Researcher: A methionine at the very start of the target chain lies between helices of our minibinder. The target is a DUF5082 domain-containing protein from Bacillaceae.

Target sequence: MAKTSREQLYTITKGIKRKYMNLAKKGDINARKKKTELYKIIASKLGLTSERTLWSGSHAEYLESWFLSFQADIEEALRNSTITPSESTLTEEEATNYKEIIRALEKRVKELTIENNELRSLTIDRFERIK

Starting binder: SEEEHRRLFALFDELMDSFDEKVQSGDAAKFLRNAKAIIARMLAAAETEKDRQIILKMRAAVMRYLTDPNFDDDQFNQEMIDIQLQ

The predicted pose of the binder on its target:
Amino acid sequence: MAKTSREQLYTITKGIKRKYMNLAKKGDINARKKKTELYKIIASKLGLTSERTLWSGSHAEYLESWFLSFQADIEEALRNSTITPSESTLTEEEATNYKEIIRALEKRVKELTIENNELRSLTIDRFERIK
Amino acid sequence: SEEEHRRLFALFDELMDSFDEKVQSGDAAKFLRNAKAIIARMLAAAETEKDRQIILKMRAAVMRYLTDPNFDDDQFNQEMIDIQLQ
Repeated sequence: MAKTSREQLYTITKGIKRKYMNLAKKGDINARKKKTELYKIIASKLGLTSERTLWSGSHAEYLESWFLSFQADIEEALRNSTITPSESTLTEEEATNYKEIIRALEKRVKELTIENNELRSLTIDRFERIK
Repeated sequence: SEEEHRRLFALFDELMDSFDEKVQSGDAAKFLRNAKAIIARMLAAAETEKDRQIILKMRAAVMRYLTDPNFDDDQFNQEMIDIQLQ
């Protein structure tokens, strides 16, 4: 139902942004796409043999504005997906709970490390006694 | 008509916004309910057989997305773009 070339471009660019925004919201850094990569994809979907007309043609101003918005929104989504350690967006209560879990695990790792060192020391002592 | 075209174009955006919500939440039942309502509104607004056939392709793509585990989010998004460009 997109009848004009601008409606076709709008459909394509919105669809591309939808794909990479969904990746960015999940913390996938591959959502960062270069302008040249995006213009090649757009040209292919429009049936153009080359993306060069997109840089300087009748759609150039629309695409420049679209890419700046795409880039800003992707970076914001990636930022919002990164809290700890997965860099995901959490509610304030959930973030507090994960911070406390991380602290408890760090404490437990420290305790196990100390116990491991003590057990290694005891194993060495027993070996020496058997001599 | 221009009004029909504008209405159908806007309804497509609503459908794909609902798809975005499904991707984020995983709520397929809500998406199915929303998609059925939006597609019904599209069919009611369609004045030509060409537009009707396009909308029926959209309905088929939605049902395939919801029933075929091998038809993923990216494939659905791409197919819906291709249908809209017809």

Modeller: Every structure and outcome here is computed, not measured. Binder helix 1 runs along target Glu7, Tyr10, Lys14 and Arg18, helix 4 covers target Thr11, Ile12 and Gly15, and both join helix 3 around target Met1.

Researcher: What do the binder mutations Phe9 to Met and Gln84 to Met do?

Modeller: They are predicted to be beneficial, and this mutant becomes the current lead. Met9 keeps target Glu7 but leaves Ala2 and Tyr10. Met84 retains its backbone hydrogen bonds and adds packing against target Met1, plausibly a good hydrophobic match.

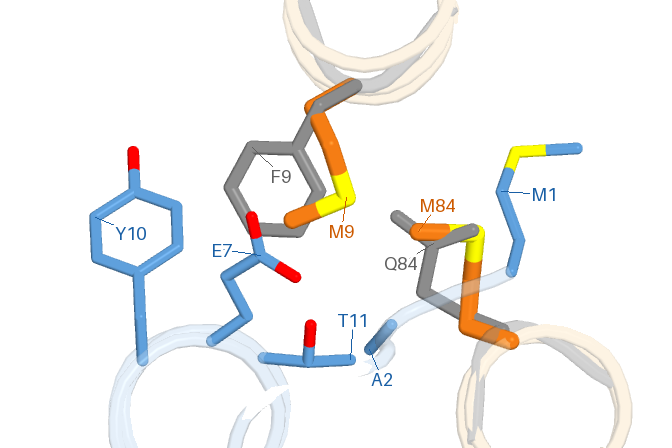
Gln84 to Met and Phe9 to Met, old side chains gray and new orange, with target Met1, Glu7 and Thr11 in blue. The close-ups each come from a single predicted structure, whose polar contacts are dashed; only those that persist from model to model count as bonds in the text.

Researcher: And His5 to Ala, Phe12 to Tyr and Asp72 to Thr?

Modeller: The calculation favors them, so all three carry forward. Ala5 gives up hydrogen bonds to target Met1 and Glu7, positions 12 and 72 make no lasting contact, and binder Met9 gains target Tyr10. These contacts hardly explain the improvement.

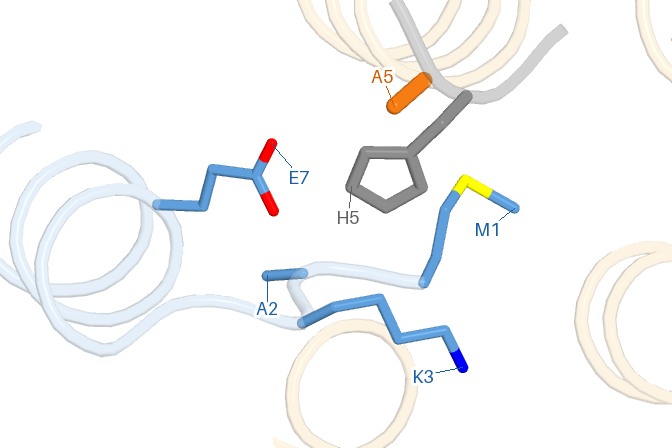
His5 to Ala beside target Met1, Lys3 and Glu7.

Researcher: What about Asp51 to Met, Ile54 to Leu, Gln78 to Asp and Met84 to Tyr?

Modeller: That mutant is predicted to bind far more weakly. The binder shifts, position 51 loses its salt bridge to target Lys3, and Asp78 only grazes target Lys45. Positions 54 and 84 both leave target Met1, suggesting that its enclosure matters.

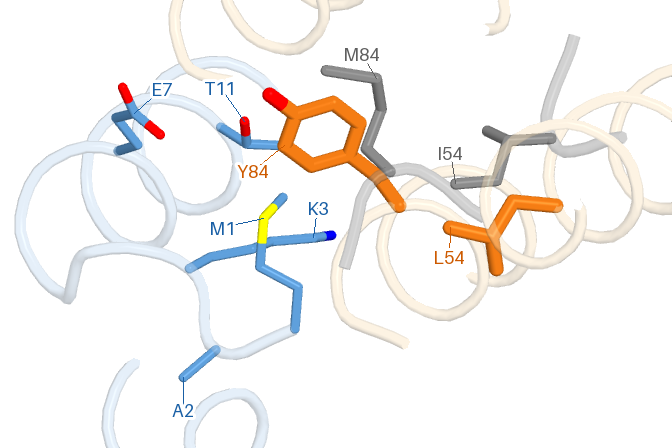
Met84 to Tyr and Ile54 to Leu near target Met1 and Thr11.

Researcher: Met16 to Tyr with Ile54 to Met?

Modeller: Strongly disfavored by the calculation. The original residues rest against target Arg18 and Met1, respectively. The mutant has no reliable placement, leaving the cause unclear.

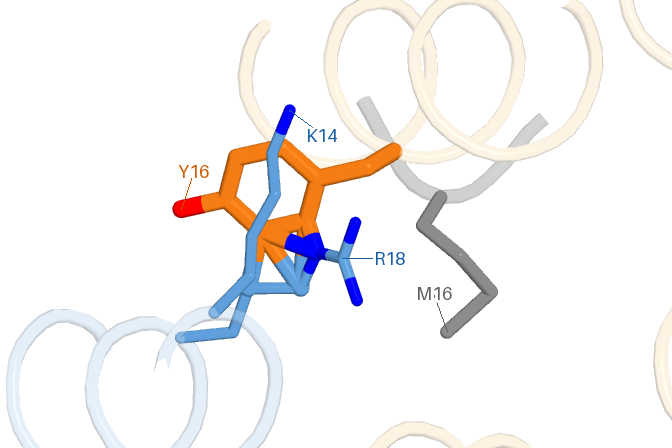
Met16 to Tyr with target Lys14 and Arg18.

Researcher: How about Thr48 to Ser, Leu66 to Ala, Gln78 to Asp and Ile83 to Leu?

Modeller: This is a better predicted binder and becomes the current lead. Asp78 turns a hydrogen bond with target Lys45 into a salt bridge, although binder Asp74 loses its bridge to target Lys19. Leu83 brushes target Met1, while positions 48 and 66 stay off the interface. The new charge pair may help, but Asp78 also appears in an earlier, disfavored mutant.

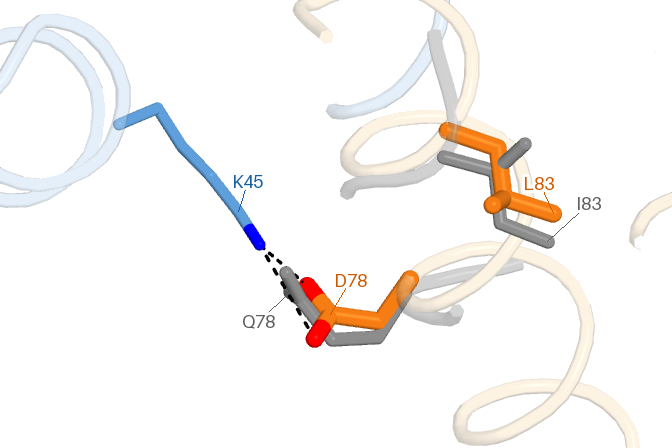
Gln78 to Asp and Ile83 to Leu, shown with target Lys45.

Researcher: Asp51 to Ala, Ile81 to Leu and Leu85 to Ile?

Modeller: They are predicted to be highly deleterious against the current lead. Both hydrophobic replacements still meet target Ile12, but Ala51 loses the bonds to target Met1 and Lys3. Removing that carboxylate may loosen the hold on the target's N-terminus.

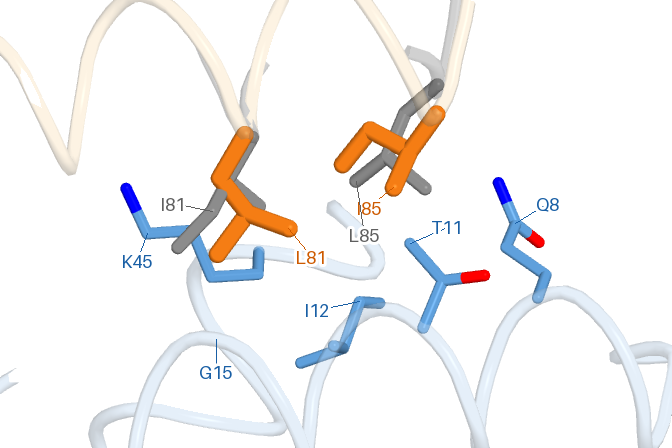
Ile81 to Leu and Leu85 to Ile near target Thr11 and Ile12.

Researcher: Val23 to Glu with Met84 to Tyr?

Modeller: This is expected to be a much weaker binder. Glu23 adds a salt bridge to target Lys26, and Tyr84 keeps methionine's partners. Elsewhere, binder Asp17 loses its bridge to target Arg18, and binder Asp51 its hydrogen bond to target Met1, perhaps outweighing the gain.

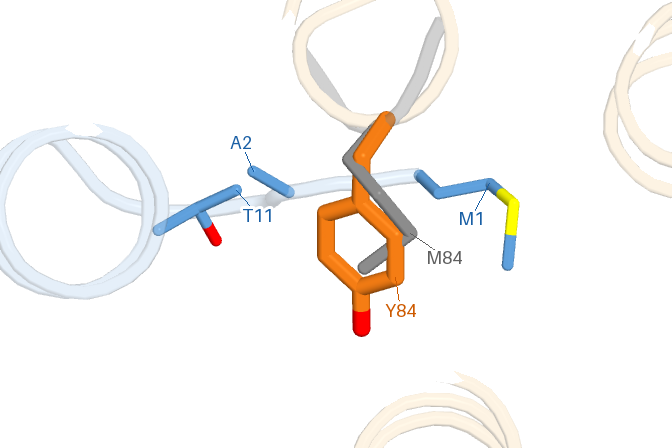
Met84 to Tyr beside target Met1, Ala2 and Thr11.

Researcher: What happens with Met16 to Trp, Asp78 to Gln, Ile81 to Ser and Met84 to Val?

Modeller: The calculation heavily disfavors them and finds no dependable binding geometry. Gln78 lacks the charge that pairs with target Lys45, and small, polar Ser81 probably cannot replace isoleucine against target Ile12 and Gly15.

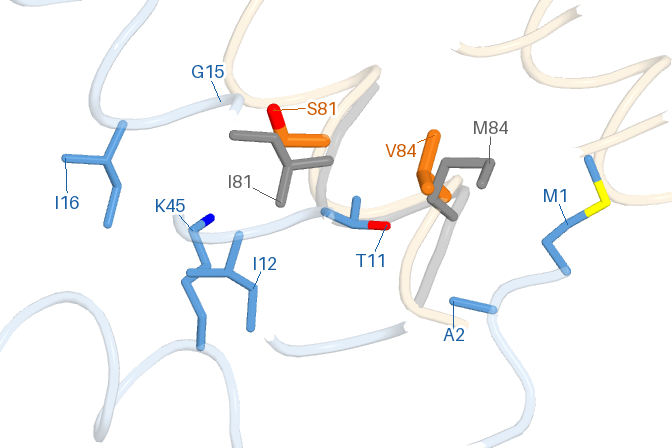
Ile81 to Ser and Met84 to Val with target Met1, Ile12 and Gly15.

Researcher: And Val23 to Leu, Asn77 to Glu, Ile81 to Asp and Met84 to Asp?

Modeller: A far poorer predicted binder, with no settled orientation. Ile81 and Met84 cover target Ile12 and Met1, where burying carboxylates is likely costly despite the nearby lysines.

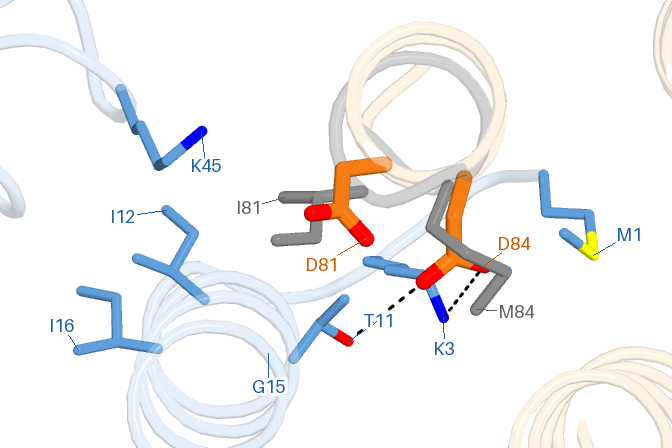
Met84 to Asp and Ile81 to Asp with target Met1, Ile12 and Lys45.

Researcher: Asp13 to Tyr plus Leu85 to His?

Modeller: Predicted binding is much weaker, and the new contacts are uncertain. Tyrosine cannot reproduce Asp13's salt bridge to target Lys14, and polar histidine may suit target Ile12 less well than leucine.

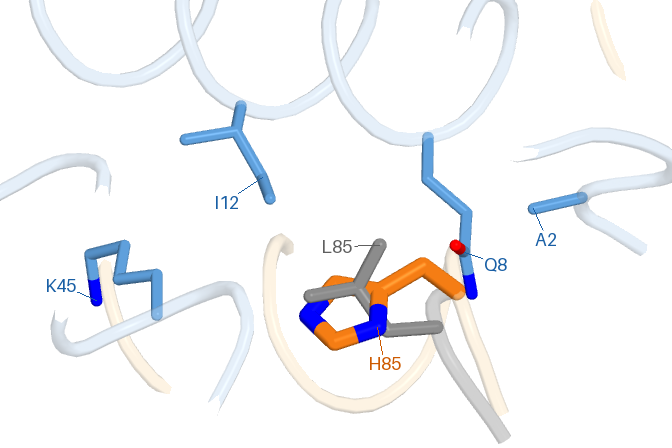
Leu85 to His with target Gln8, Ile12 and Lys45.

Researcher: What of Phe19 to Asn and Asp73 to Arg?

Modeller: They are predicted to be deleterious. Asn19 loses the ring's contact with target Arg18, while Arg73 only skims target Arg18 and Asn22. Arginine often lies well against aromatic rings, so another positive charge seems poor compensation.

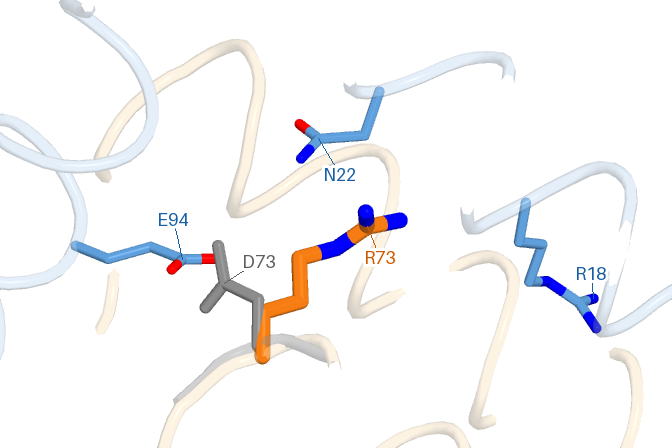
Asp73 to Arg near target Arg18 and Asn22.

Researcher: Met16 to Gln and Leu85 to Glu?

Modeller: The calculation strongly disfavors the pair and yields no trustworthy complex. Both mutations make hydrophobic side chains polar, possibly sacrificing packing against target Arg18 and Ile12.

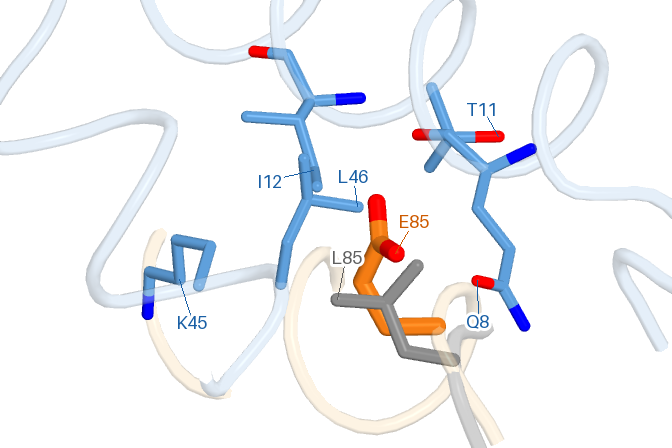
Leu85 to Glu with target Gln8, Ile12 and Lys45.

Researcher: How do Tyr12 to Leu, Asp74 to Leu and Ile81 to Val fare?

Modeller: They give a much poorer predicted binder. Position 12 stays marginal and Leu74 adds target Leu23, but the shorter Val81 scarcely reaches target Ile12, Gly15 and Lys45. Binder Met9 also leaves target Glu7 and Tyr10, so both helices may sit less snugly.

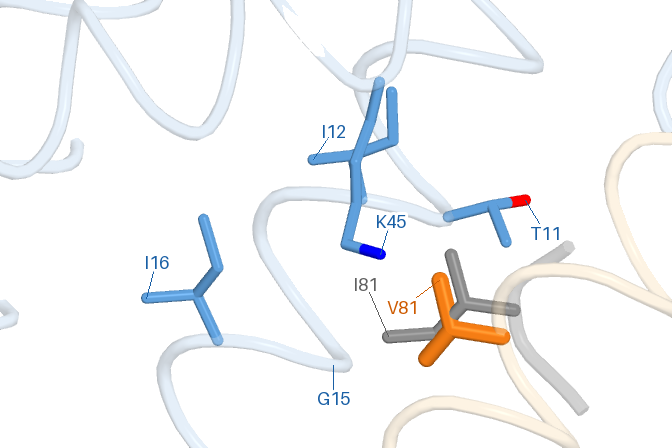
Ile81 to Val near target Ile12, Gly15 and Lys45.

Researcher: Ala5 to Asn, Asp17 to Glu, Val23 to Thr and Asp78 to Trp?

Modeller: They are predicted to be roughly neutral, so the current lead stays. Asn5 gains hydrogen bonds to target Met1 and Glu7, and Thr23 to target Asn22. Glu17 loses the bridge to target Arg18, while Trp78 trades a salt bridge for packing against target Ile16, Ile41 and Lys45. Gains and losses may cancel.

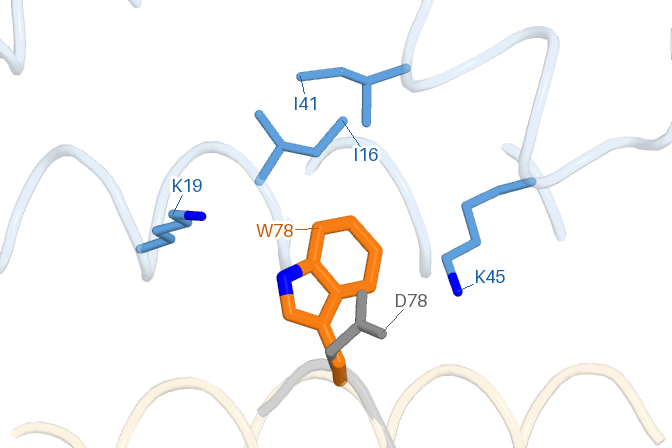
Asp78 to Trp beside target Ile16, Ile41 and Lys45.

Researcher: What about Met9 to Tyr, Ile54 to Asp and Met84 to Tyr?

Modeller: That mutant is expected to bind far more weakly. Tyr9 gains a hydrogen bond to target Lys14, and Asp54 swaps packing against target Met1 for a hydrogen bond. Tyr84 loses the backbone pairing with target Met1 and Ala2. The new polar contacts apparently do not compensate.

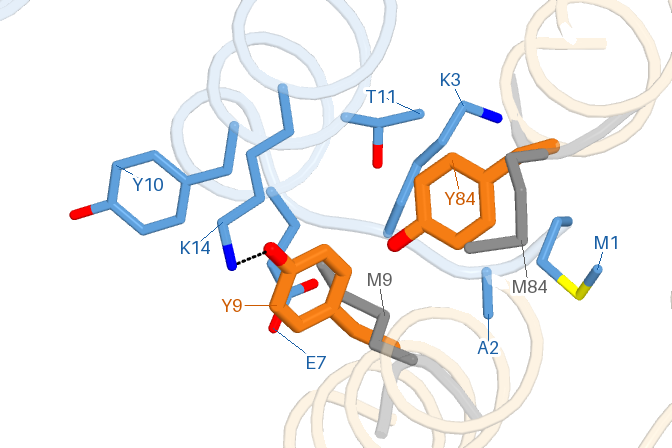
Met84 to Tyr and Met9 to Tyr near target Met1, Tyr10 and Lys14.

Researcher: And Leu8 to Phe, Asp82 to Ala and Leu85 to Tyr?

Modeller: They are predicted to be severely deleterious. Phe8 keeps target Met1, but Ala82 loses a salt bridge to target Lys45 and Tyr85 stops touching that lysine, which may unsettle helix 4.

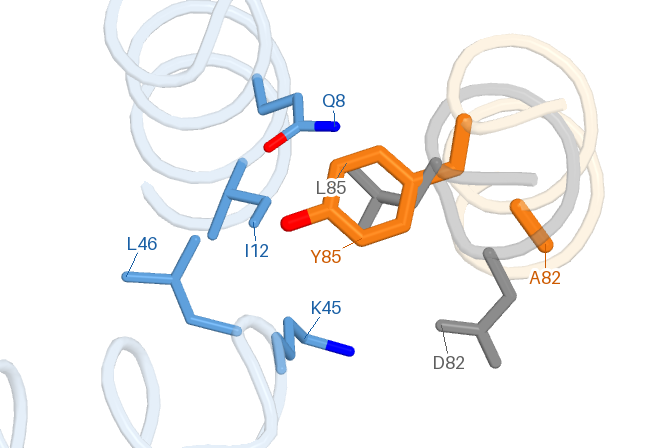
Leu85 to Tyr and Asp82 to Ala with target Gln8, Ile12 and Lys45.

Researcher: Which design is best overall?

Modeller: The fifth mutant, a far better predicted binder than the start, with a confidently modelled interface. It carries Ala5, Met9, Tyr12, Ser48, Ala66, Thr72, Asp78, Leu83 and Met84.

Final binder: SEEEARRLMALYDELMDSFDEKVQSGDAAKFLRNAKAIIARMLAAAESEKDRQIILKMRAAVMRYATDPNFTDDQFNDEMIDLMLQ

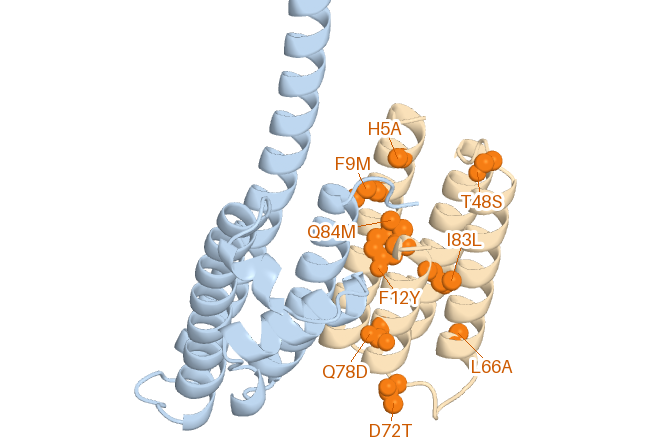
The final complex, target pale blue and binder pale orange, with side chains that differ from the start as orange spheres.

Researcher: What does this target want from a binder?

Modeller: The mutations come in groups, so individual preferences are inferences. The predictions favor hydrophobic binder Leu8, Ile54 and Met84 around target Met1, and aliphatic binder Ile81 and Leu85 over target Ile12. They also favor binder Met16 and Phe19 against target Arg18.

Around that packing, they favor binder acids facing the target's basic residues: Asp13 with Lys14, Asp17 and Asp20 with Arg18, Asp51 with Lys3, and Asp78 and Asp82 with Lys45. Binder positions 5 and 78 appear to allow alternatives.

They disfavor combinations that remove binder Asp51, replace Ile81 or Leu85 even conservatively, put tyrosine at 84, or turn hydrophobic contacts polar.